The target is ORF060, a protein from Bacilli, and the sequence used may be a single domain of it.

Target sequence: MDTNKLKSKLVYNKIDPSTLLDSLKEKGINISKSSYYKRMRGEVEFSLSEIRSIADILELTPEEIMDIFFN

The site is largely helical and spans two stretches of the target, roughly N13 to K27 and R52 to L60. The binder is a 126-residue nanobody, with residues numbered sequentially along each chain rather than by an antibody scheme.

Starting binder: QVQLVESGGGLVQAGDSLRLSCAASGRTFRLAATGWFRQALGKEREFVAVIKGIKGRIYYTDSVKGRFTISRDNAKNTVYLQMNSLKPEDTAVYYCARMVFTSRPNVGLPGDYDYWGQGTQVTVSS

Backbone model:
């Protein structure tokens, strides 16, 4: 996973962690802030349902999904 | 908790304009899809327009293209429907709706919308 590309997408779209976590919660995904930061540090992998939800939020193309999460 | 409140409905003459508003709650507003459906008496609820996602992509049903304009104000958490050149066949209850997962291939399916307003009546007399 390329955490720098993911972070760049979030910053570019002005999506702060609280807003991202609220949107994930609406999609049925409950991640604490600490668990989110573990993922952003690469200590824990995002699940497939988390990846699908993040891709929906960021409107990622299939190529961008592969480049960020499956490189 | 998401709430959607429509306003701006009323009785107008054919050819007139109306502007509908949909006020939404929550800080995830610009990340979801918010749009309009309408239901005429004795008919099924039909898609009118939607503005969706962070890119603000816009879709209209064919019968309103060129007459209706959907827009979004993220600072006010509000979606607008500007309805110009109104016709008697536009008479319906207009519902604001929100779709949480925005990557659906068909945006016109009511069953894919997770939250609905109470509706506002639009009546266009000939």
């Amino acid at each position: 996973m390329d955490t720098n590309k993911l972070k760049s997408k979030l910053v570019y779209n002005k999506i702060d962690p609280s807003t991202l976590l609220d949107s994930l919660k609406e999609k049925g995904i409950n991640i604490s802030k600490s668990s989110y930061y573990k993922r952003m540090r690469g200590e824990v992998e995002f699940s497939l349902s988390e990846i699908r939800s993040i891709a929906d939020i960021l409107e990622l193309t299939p190529e961008e999904i592969m480049d960020i999460f499956f490189n | 908790q998401v709430q959607l409140v429509e306003s701006g409905g009323g009785l107008v003459q054919a050819g007139d304009s109306l502007r509908l508003s949909c006020a939404a709650s929550g800080r995830t507003f610009r990340l979801a899809a918010t749009g309009w459906f309408r239901q005429a008496l004795g008919k099924e609820r039909e898609f009118v327009a939607v503005i969706k996602g962070i890119k603000g992509r816009i879709y209209y049903t064919d019968s309103v293209k060129g007459r209706f304009t959907i827009s979004r104000d993220n600072a006010k958490n509000t979606v607008y429907l500007q309805m110009n050149s109104l016709k008697p066949e536009d008479t319906a209850v207009y519902y604001c709706a929100r779709m949480v997962f925005t990557s659906r291939p068909n945006v016109g399916l009511p069953g894919d919308y997770d939250y609905w307003g109470q509706g506002t009546q639009v009546t266009v007399s000939s």

At the start, the binder's CDR1 (R27, T28, R30, L31) lies mostly along the first stretch, CDR2 (I54, K55) meets the target around N13 and E59, and CDR3 (R98, V100 to S103) reaches target E26, K27 and D56. Each trial edits the best binder so far, called the parent. Nothing is measured in the laboratory: structures and outcomes alike are computed.

Trial 1 makes T28→I/S103→H, and predicted affinity stands below the parent's. Isoleucine still lies against target D22, S23 and E26 but cannot form threonine's hydrogen bond to E26. Histidine keeps the backbone hydrogen bond to target D56 and loses the side-chain one. Some packing by binder R27, L31 and I54 also disappears, and the cost cannot be assigned to either edit.

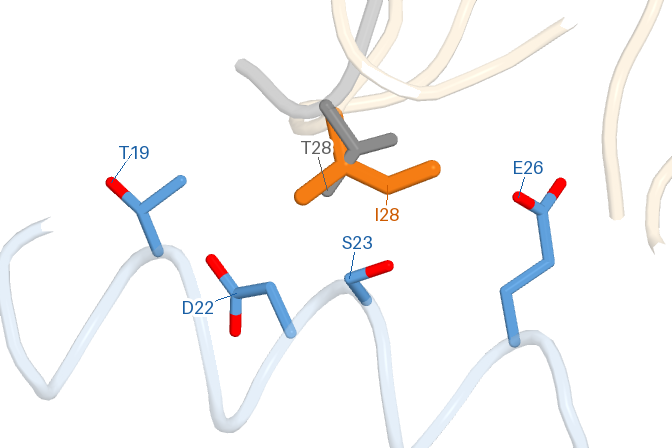
T28→I beside target T19, D22, S23 and E26, with the old side chain gray, the new one orange and target residues blue. Here and below, any dashes link polar atoms that lie close in one sampled model; only those that persist from model to model count as bonds in the text.

In trial 2, the predicted effect of K55→Y on binding is null. Tyrosine rests against target E59 as lysine did, suggesting that a positive charge is unnecessary at this CDR2 position. Binder R57 gains a salt bridge to E59 and T102 a hydrogen bond to target D56, while binder R104 approaches the like-charged target R52. The parent is kept.

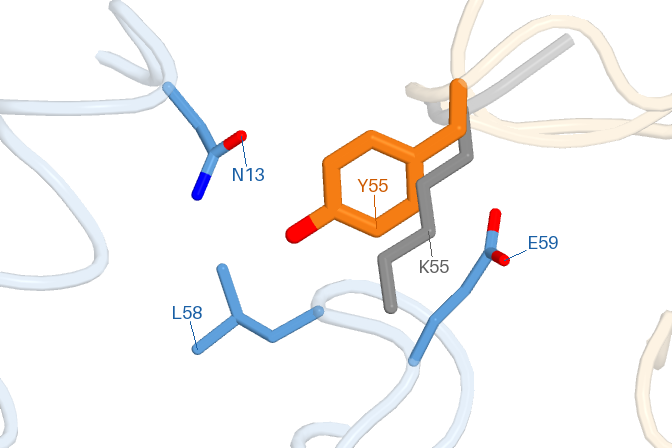
K55→Y with target N13, L58 and E59.

Trial 3 introduces F101→W, giving a stronger predicted binder than the parent. Phenylalanine contacts target K27 and D56, whereas tryptophan also reaches R52 and S53. The larger ring probably helps by covering more surface between the two stretches, and neighboring binder T102 adds a side-chain hydrogen bond to D56. The edit is carried forward.

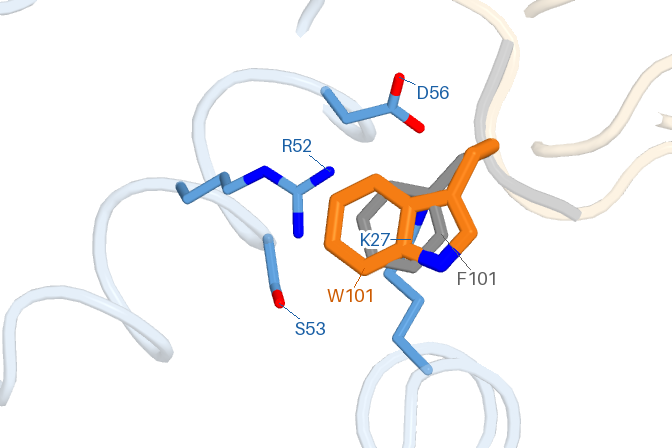
F101→W with target K27, R52, S53 and D56.

After T28→S in trial 4, predicted affinity is level with the parent's. Serine retains contact with target D22 and S23 but loses the hydrogen bond to E26, so neither that bond nor threonine's methyl group appears essential here. The parent keeps T28.

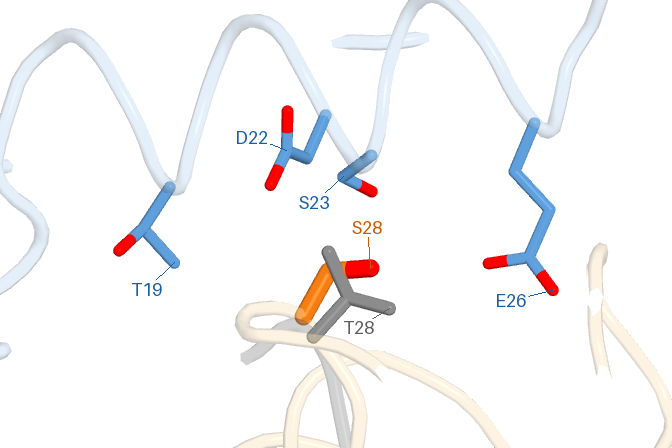
T28→S with target T19, D22, S23 and E26.

In trial 5, W101→F/T102→P has a strongly unfavorable predicted effect. The smaller ring contacts only target K27, and proline merely grazes K27 and D56, losing threonine's hydrogen bonds to D56. Binder K55 also loses a backbone hydrogen bond to target E59. The reversal of trial 3 is probably compounded by proline, which has neither a hydroxyl nor a backbone NH to offer.

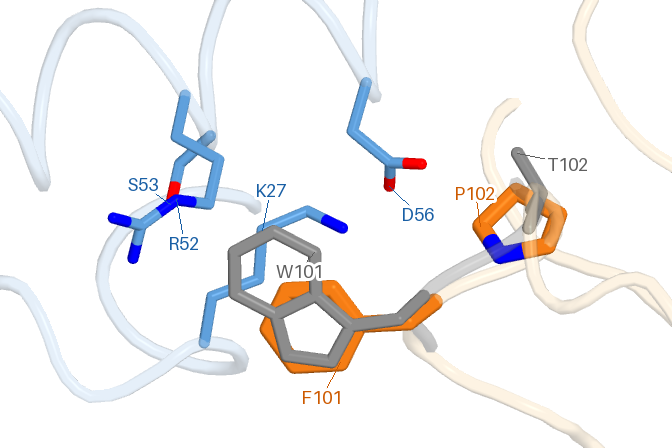
W101→F/T102→P with target K27, R52, S53 and D56.

Trial 6 makes R27→Y/T28→N, and the binder is predicted to be weaker than the parent. Arginine's salt bridge to target D22 and its packing against S18 and T19 give way to a glancing contact between tyrosine and target E26. Asparagine hydrogen-bonds to target S23 and E26 but lacks threonine's packing against D22 and S23. Either exchange could account for the decline.

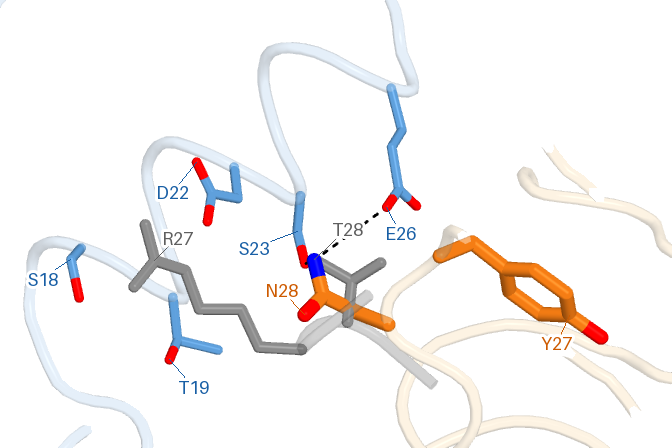
R27→Y/T28→N with target S18, T19, D22, S23 and E26.

Trial 7 repeats K55→Y, now alongside W101, and predicted affinity stands level with the parent's. Tyrosine keeps the packing against target E59, although the backbone hydrogen bond that K55 makes to it in this parent is lost. Lysine stays in the parent.

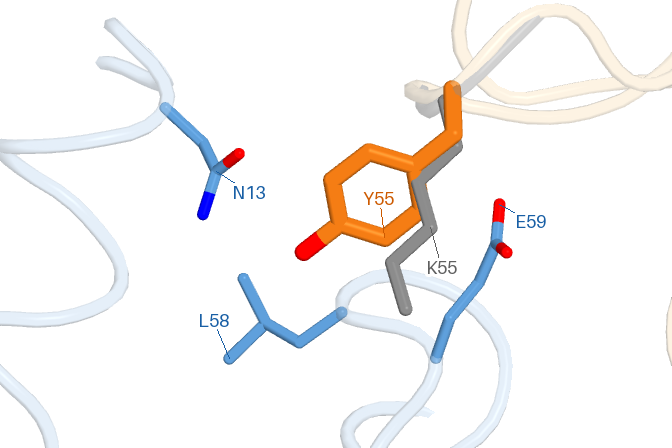
K55→Y with target N13, L58 and E59.

In trial 8, the predicted effect of K55→I is strongly unfavorable. The variant cannot be placed reliably on the target, so there are no new contacts to compare with lysine's at target E59. Since tyrosine is tolerated, lost charge is an unlikely cause. Isoleucine, which branches close to the backbone, may instead suit this glycine-rich loop poorly.

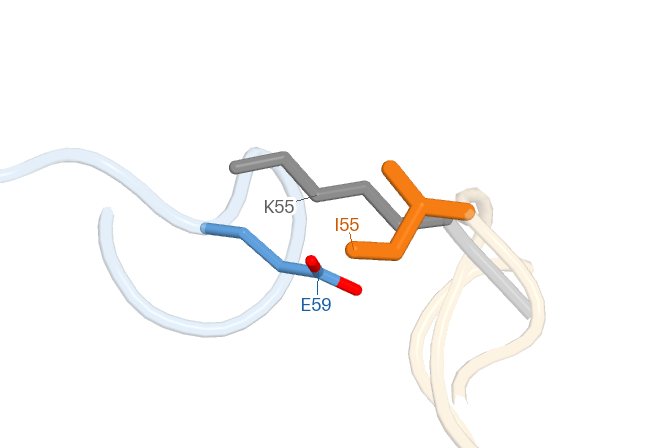
K55→I, laid onto the parent's pose, with target E59.

Trial 9 combines R27→Y/S103→Q, yielding a stronger predicted binder than the parent. Tyrosine again gives up the salt bridge to target D22. Glutamine loses serine's side-chain hydrogen bond to target D56 but keeps the backbone one, and is long enough to lie against both D56 and E59. Binder R57 gains a salt bridge to E59, and T28 trades packing against target D22 and S23 for a backbone hydrogen bond to E26. The contacts point toward glutamine, but neither edit is tested alone. Both are carried forward.

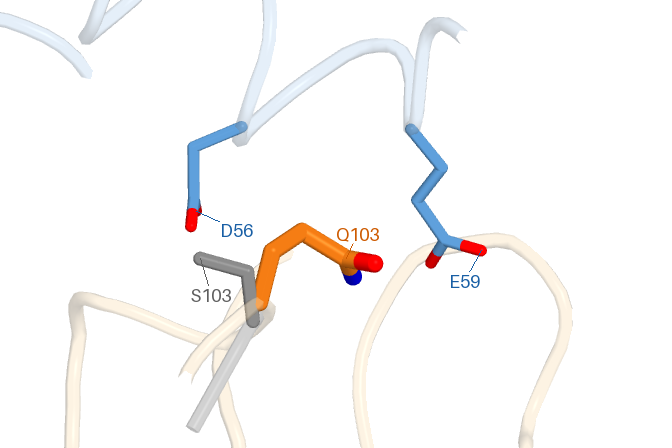
S103→Q with target D56 and E59.

After T102→D in trial 10, predicted affinity falls far below the parent's. Threonine's backbone and side-chain hydrogen bonds to target D56 vanish, and a carboxylate now sits close to that acidic residue. Repulsion is the likely cause, and it may also keep the backbone from making its bond.

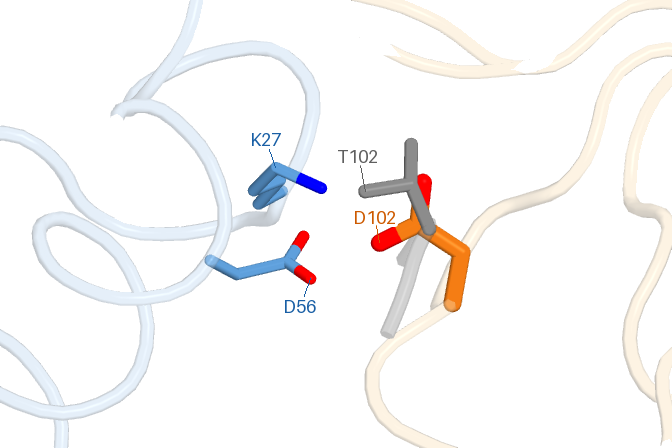
T102→D with target K27 and D56.

In trial 11, Y27→F/V100→D is strongly unfavorable for predicted binding. No dependable arrangement of the complex emerges. In the parent, Y27 only brushes target E26, while V100 lies against target K27 and hydrogen-bonds to it through the backbone. A charge at this close contact, near acidic E26, seems more disruptive than the loss of tyrosine's hydroxyl, but the edits are not separated.

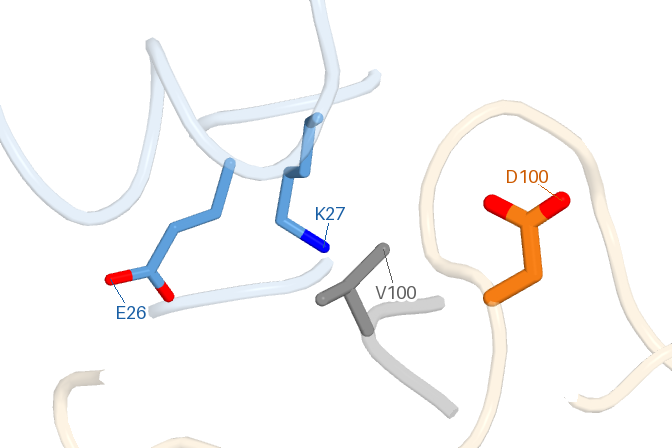
V100→D, laid onto the parent's pose, with target E26 and K27.

Trial 12 makes R30→Y, producing a weaker predicted binder than the parent. Arginine hydrogen-bonds to the backbone of target N13 and K14, whereas tyrosine only skims K14, I15 and T19. Binder L31 also loses contact with target I15, and added packing by T28 does not compensate. This stretch of backbone appears to favor a long, flexible hydrogen-bond donor over a ring.

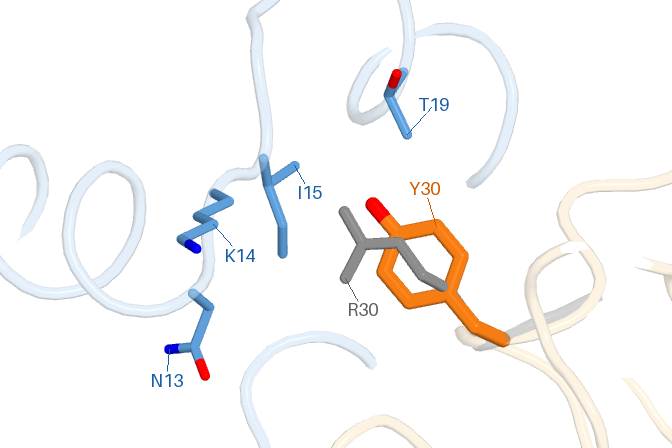
R30→Y with target N13, K14, I15 and T19.

With G53→M in trial 13, predicted affinity stands far below the parent's. Neither residue makes much contact with target E59, but the neighbors change. Binder I54 loses its backbone hydrogen bond to E59 and its contact with target I15, and binder R57 loses its salt bridge, although K55 gains a bond to the E59 backbone. Glycine probably permits a CDR2 shape that methionine disturbs.

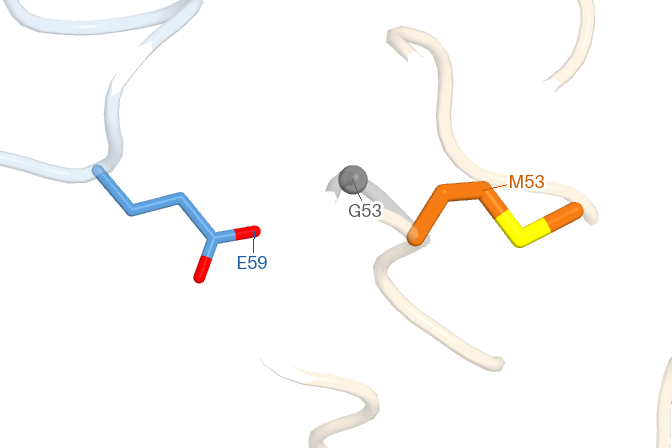
G53→M with target E59.

In trial 14, Y27→P/R30→A has a strongly unfavorable predicted effect. Proline gains contact with target D22, but alanine is too short to replace arginine's bonds to the target backbone at N13 and K14. Binder T28 and K55 also lose backbone hydrogen bonds, while R98 gains a salt bridge to target E26. The result agrees with trial 12 on the value of R30, though proline may contribute by distorting CDR1.

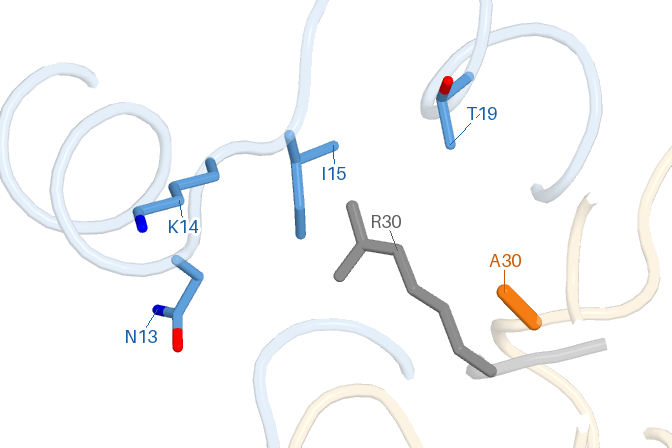
R30→A with target N13, K14, I15 and T19.

Trial 15 pairs K55→Y/T102→I, and the binder is predicted to be stronger than the parent. Tyrosine again keeps the packing against target E59 without the backbone bond. Isoleucine gives up the side-chain hydrogen bond to target D56, retains the backbone one and adds contact with E59. Binder Q103 now hydrogen-bonds to the backbone of target A55 and L60, and I54 shifts its packing from target I15 and E59 to L58. K55→Y alone was neutral in earlier parents, which hints at a role for isoleucine without isolating it. Both edits are carried forward.

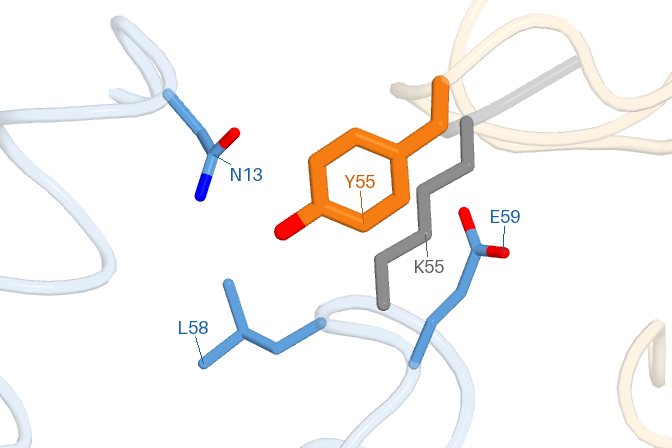
K55→Y with target N13, L58 and E59.

After V100→I/Q103→N in trial 16, predicted affinity is level with the parent's. Isoleucine reproduces valine's contacts with target E26 and K27. The shorter amide of asparagine misses the backbone of target A55 but keeps glutamine's contacts with D56, E59 and L60. The conservative pair appears tolerated, and the parent is unchanged.

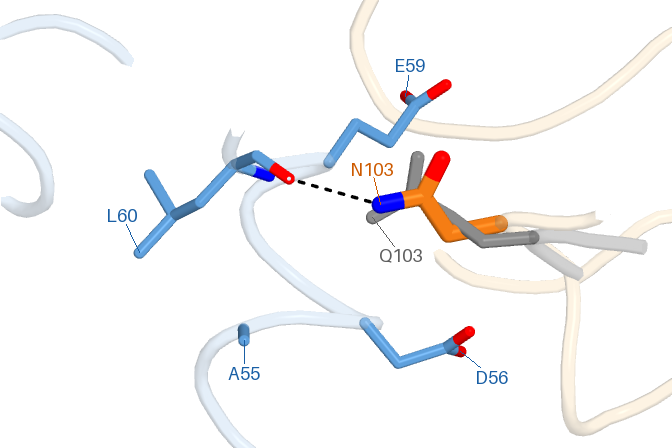
Q103→N with target A55, D56, E59 and L60.

In trial 17, the predicted effect of Q103→K is unfavorable. Lysine keeps the contacts with target D56 and L60 but loses the bond to A55 and the packing against E59, and it forms no salt bridge with either acid. Because the asparagine variant also lacks the A55 bond, lost E59 contact or a poorly accommodated charge is the likelier explanation.

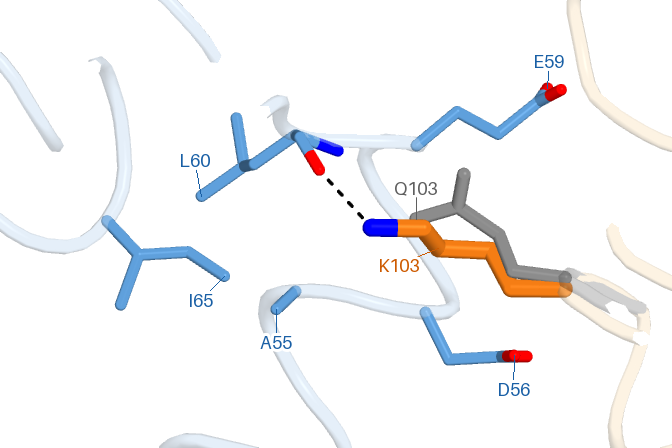
Q103→K with target A55, D56, E59, L60 and I65.

Trial 18 makes T28→L/L31→R, giving a far weaker predicted binder than the parent. Leucine at 28 lies against target D22, S23 and E26 but lacks the side-chain hydrogen bond to E26. Arginine at 31 keeps contact with target I15 and loses target I57, while binder R30 lets go of target N13 and K14. Placing a charge against a hydrophobic patch plausibly unsettles CDR1, although the edits are not tested separately.

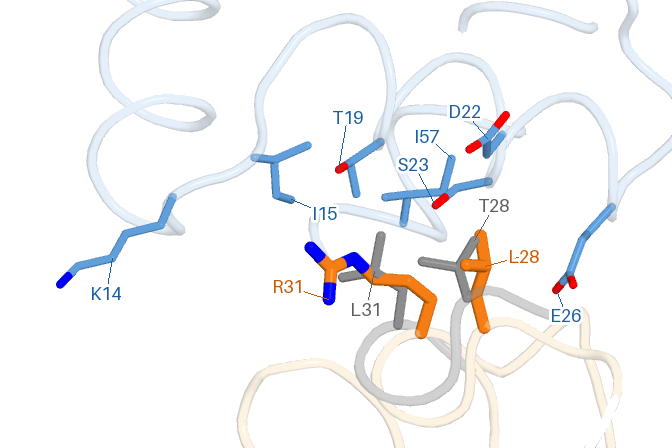
T28→L/L31→R with target K14, I15, T19, D22, S23, E26 and I57.

After I102→T/Q103→G in trial 19, predicted affinity stands below the parent's. Both positions keep their backbone hydrogen bonds to target D56, and threonine restores a side-chain bond to it. However, neither residue now contacts target E59, and glycine cannot reach A55 or L60. Backbone bonding alone seems insufficient to match the parent, which is kept.

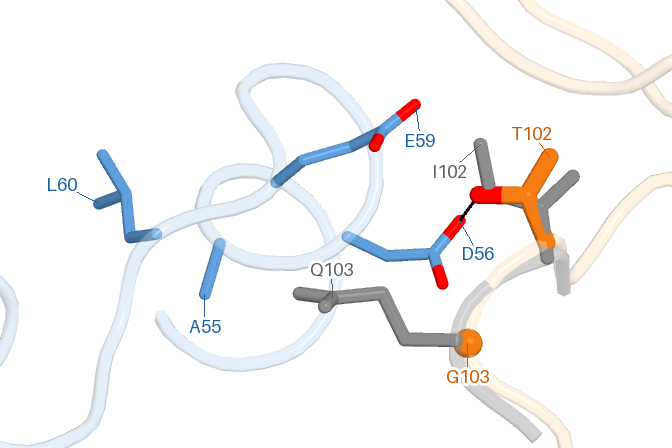
I102→T/Q103→G with target A55, D56, E59 and L60.

The best design overall is that of trial 15, carrying R27→Y/K55→Y/F101→W/T102→I/S103→Q. Its predicted binding is far better than that of the start, and its interface is modelled with confidence.

Final binder: QVQLVESGGGLVQAGDSLRLSCAASGYTFRLAATGWFRQALGKEREFVAVIKGIYGRIYYTDSVKGRFTISRDNAKNTVYLQMNSLKPEDTAVYYCARMVWIQRPNVGLPGDYDYWGQGTQVTVSS

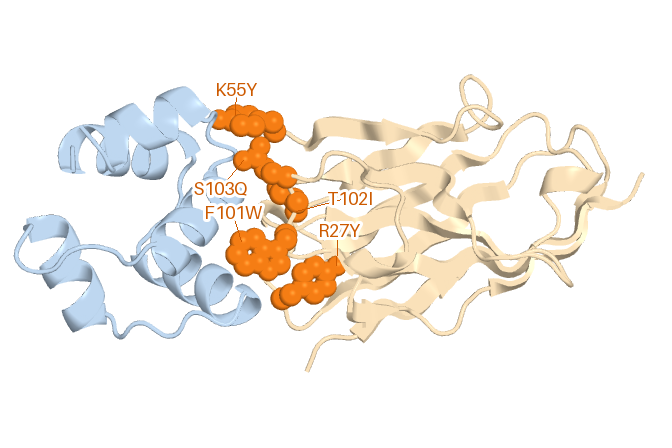
The whole final complex, with the target pale blue, the binder pale orange and side chains that differ from the start shown as orange spheres.

Against this target, the predictions favor a CDR3 that combines packing with backbone hydrogen bonds around target D56. They favor tryptophan at binder position 101, spanning target K27, R52, S53 and D56, and accept valine or isoleucine at 100. Position 102 fares best with an uncharged residue that preserves the backbone bond to D56, isoleucine in the best design. Position 103 suits a neutral amide that lies against target E59 and reaches the backbone of L60.

In CDR1, the predictions favor R30 for the target backbone at N13 and K14, and appear to favor hydrophobic L31 for target I15 and I57. Threonine or serine serves at 28, and the salt bridge from binder position 27 to target D22 is dispensable. In CDR2, they favor glycine at 53 and accept lysine or tyrosine at 55, with binder I54 and R57 engaging target E59 in the best design.

The predictions disfavor aspartate at binder position 102, lysine at 103, tyrosine at 30, methionine at 53 and isoleucine at 55. Proline at 27 or 102, alanine at 30, arginine at 31 and aspartate at 100 also look best avoided, with less certainty because each appears only alongside another edit.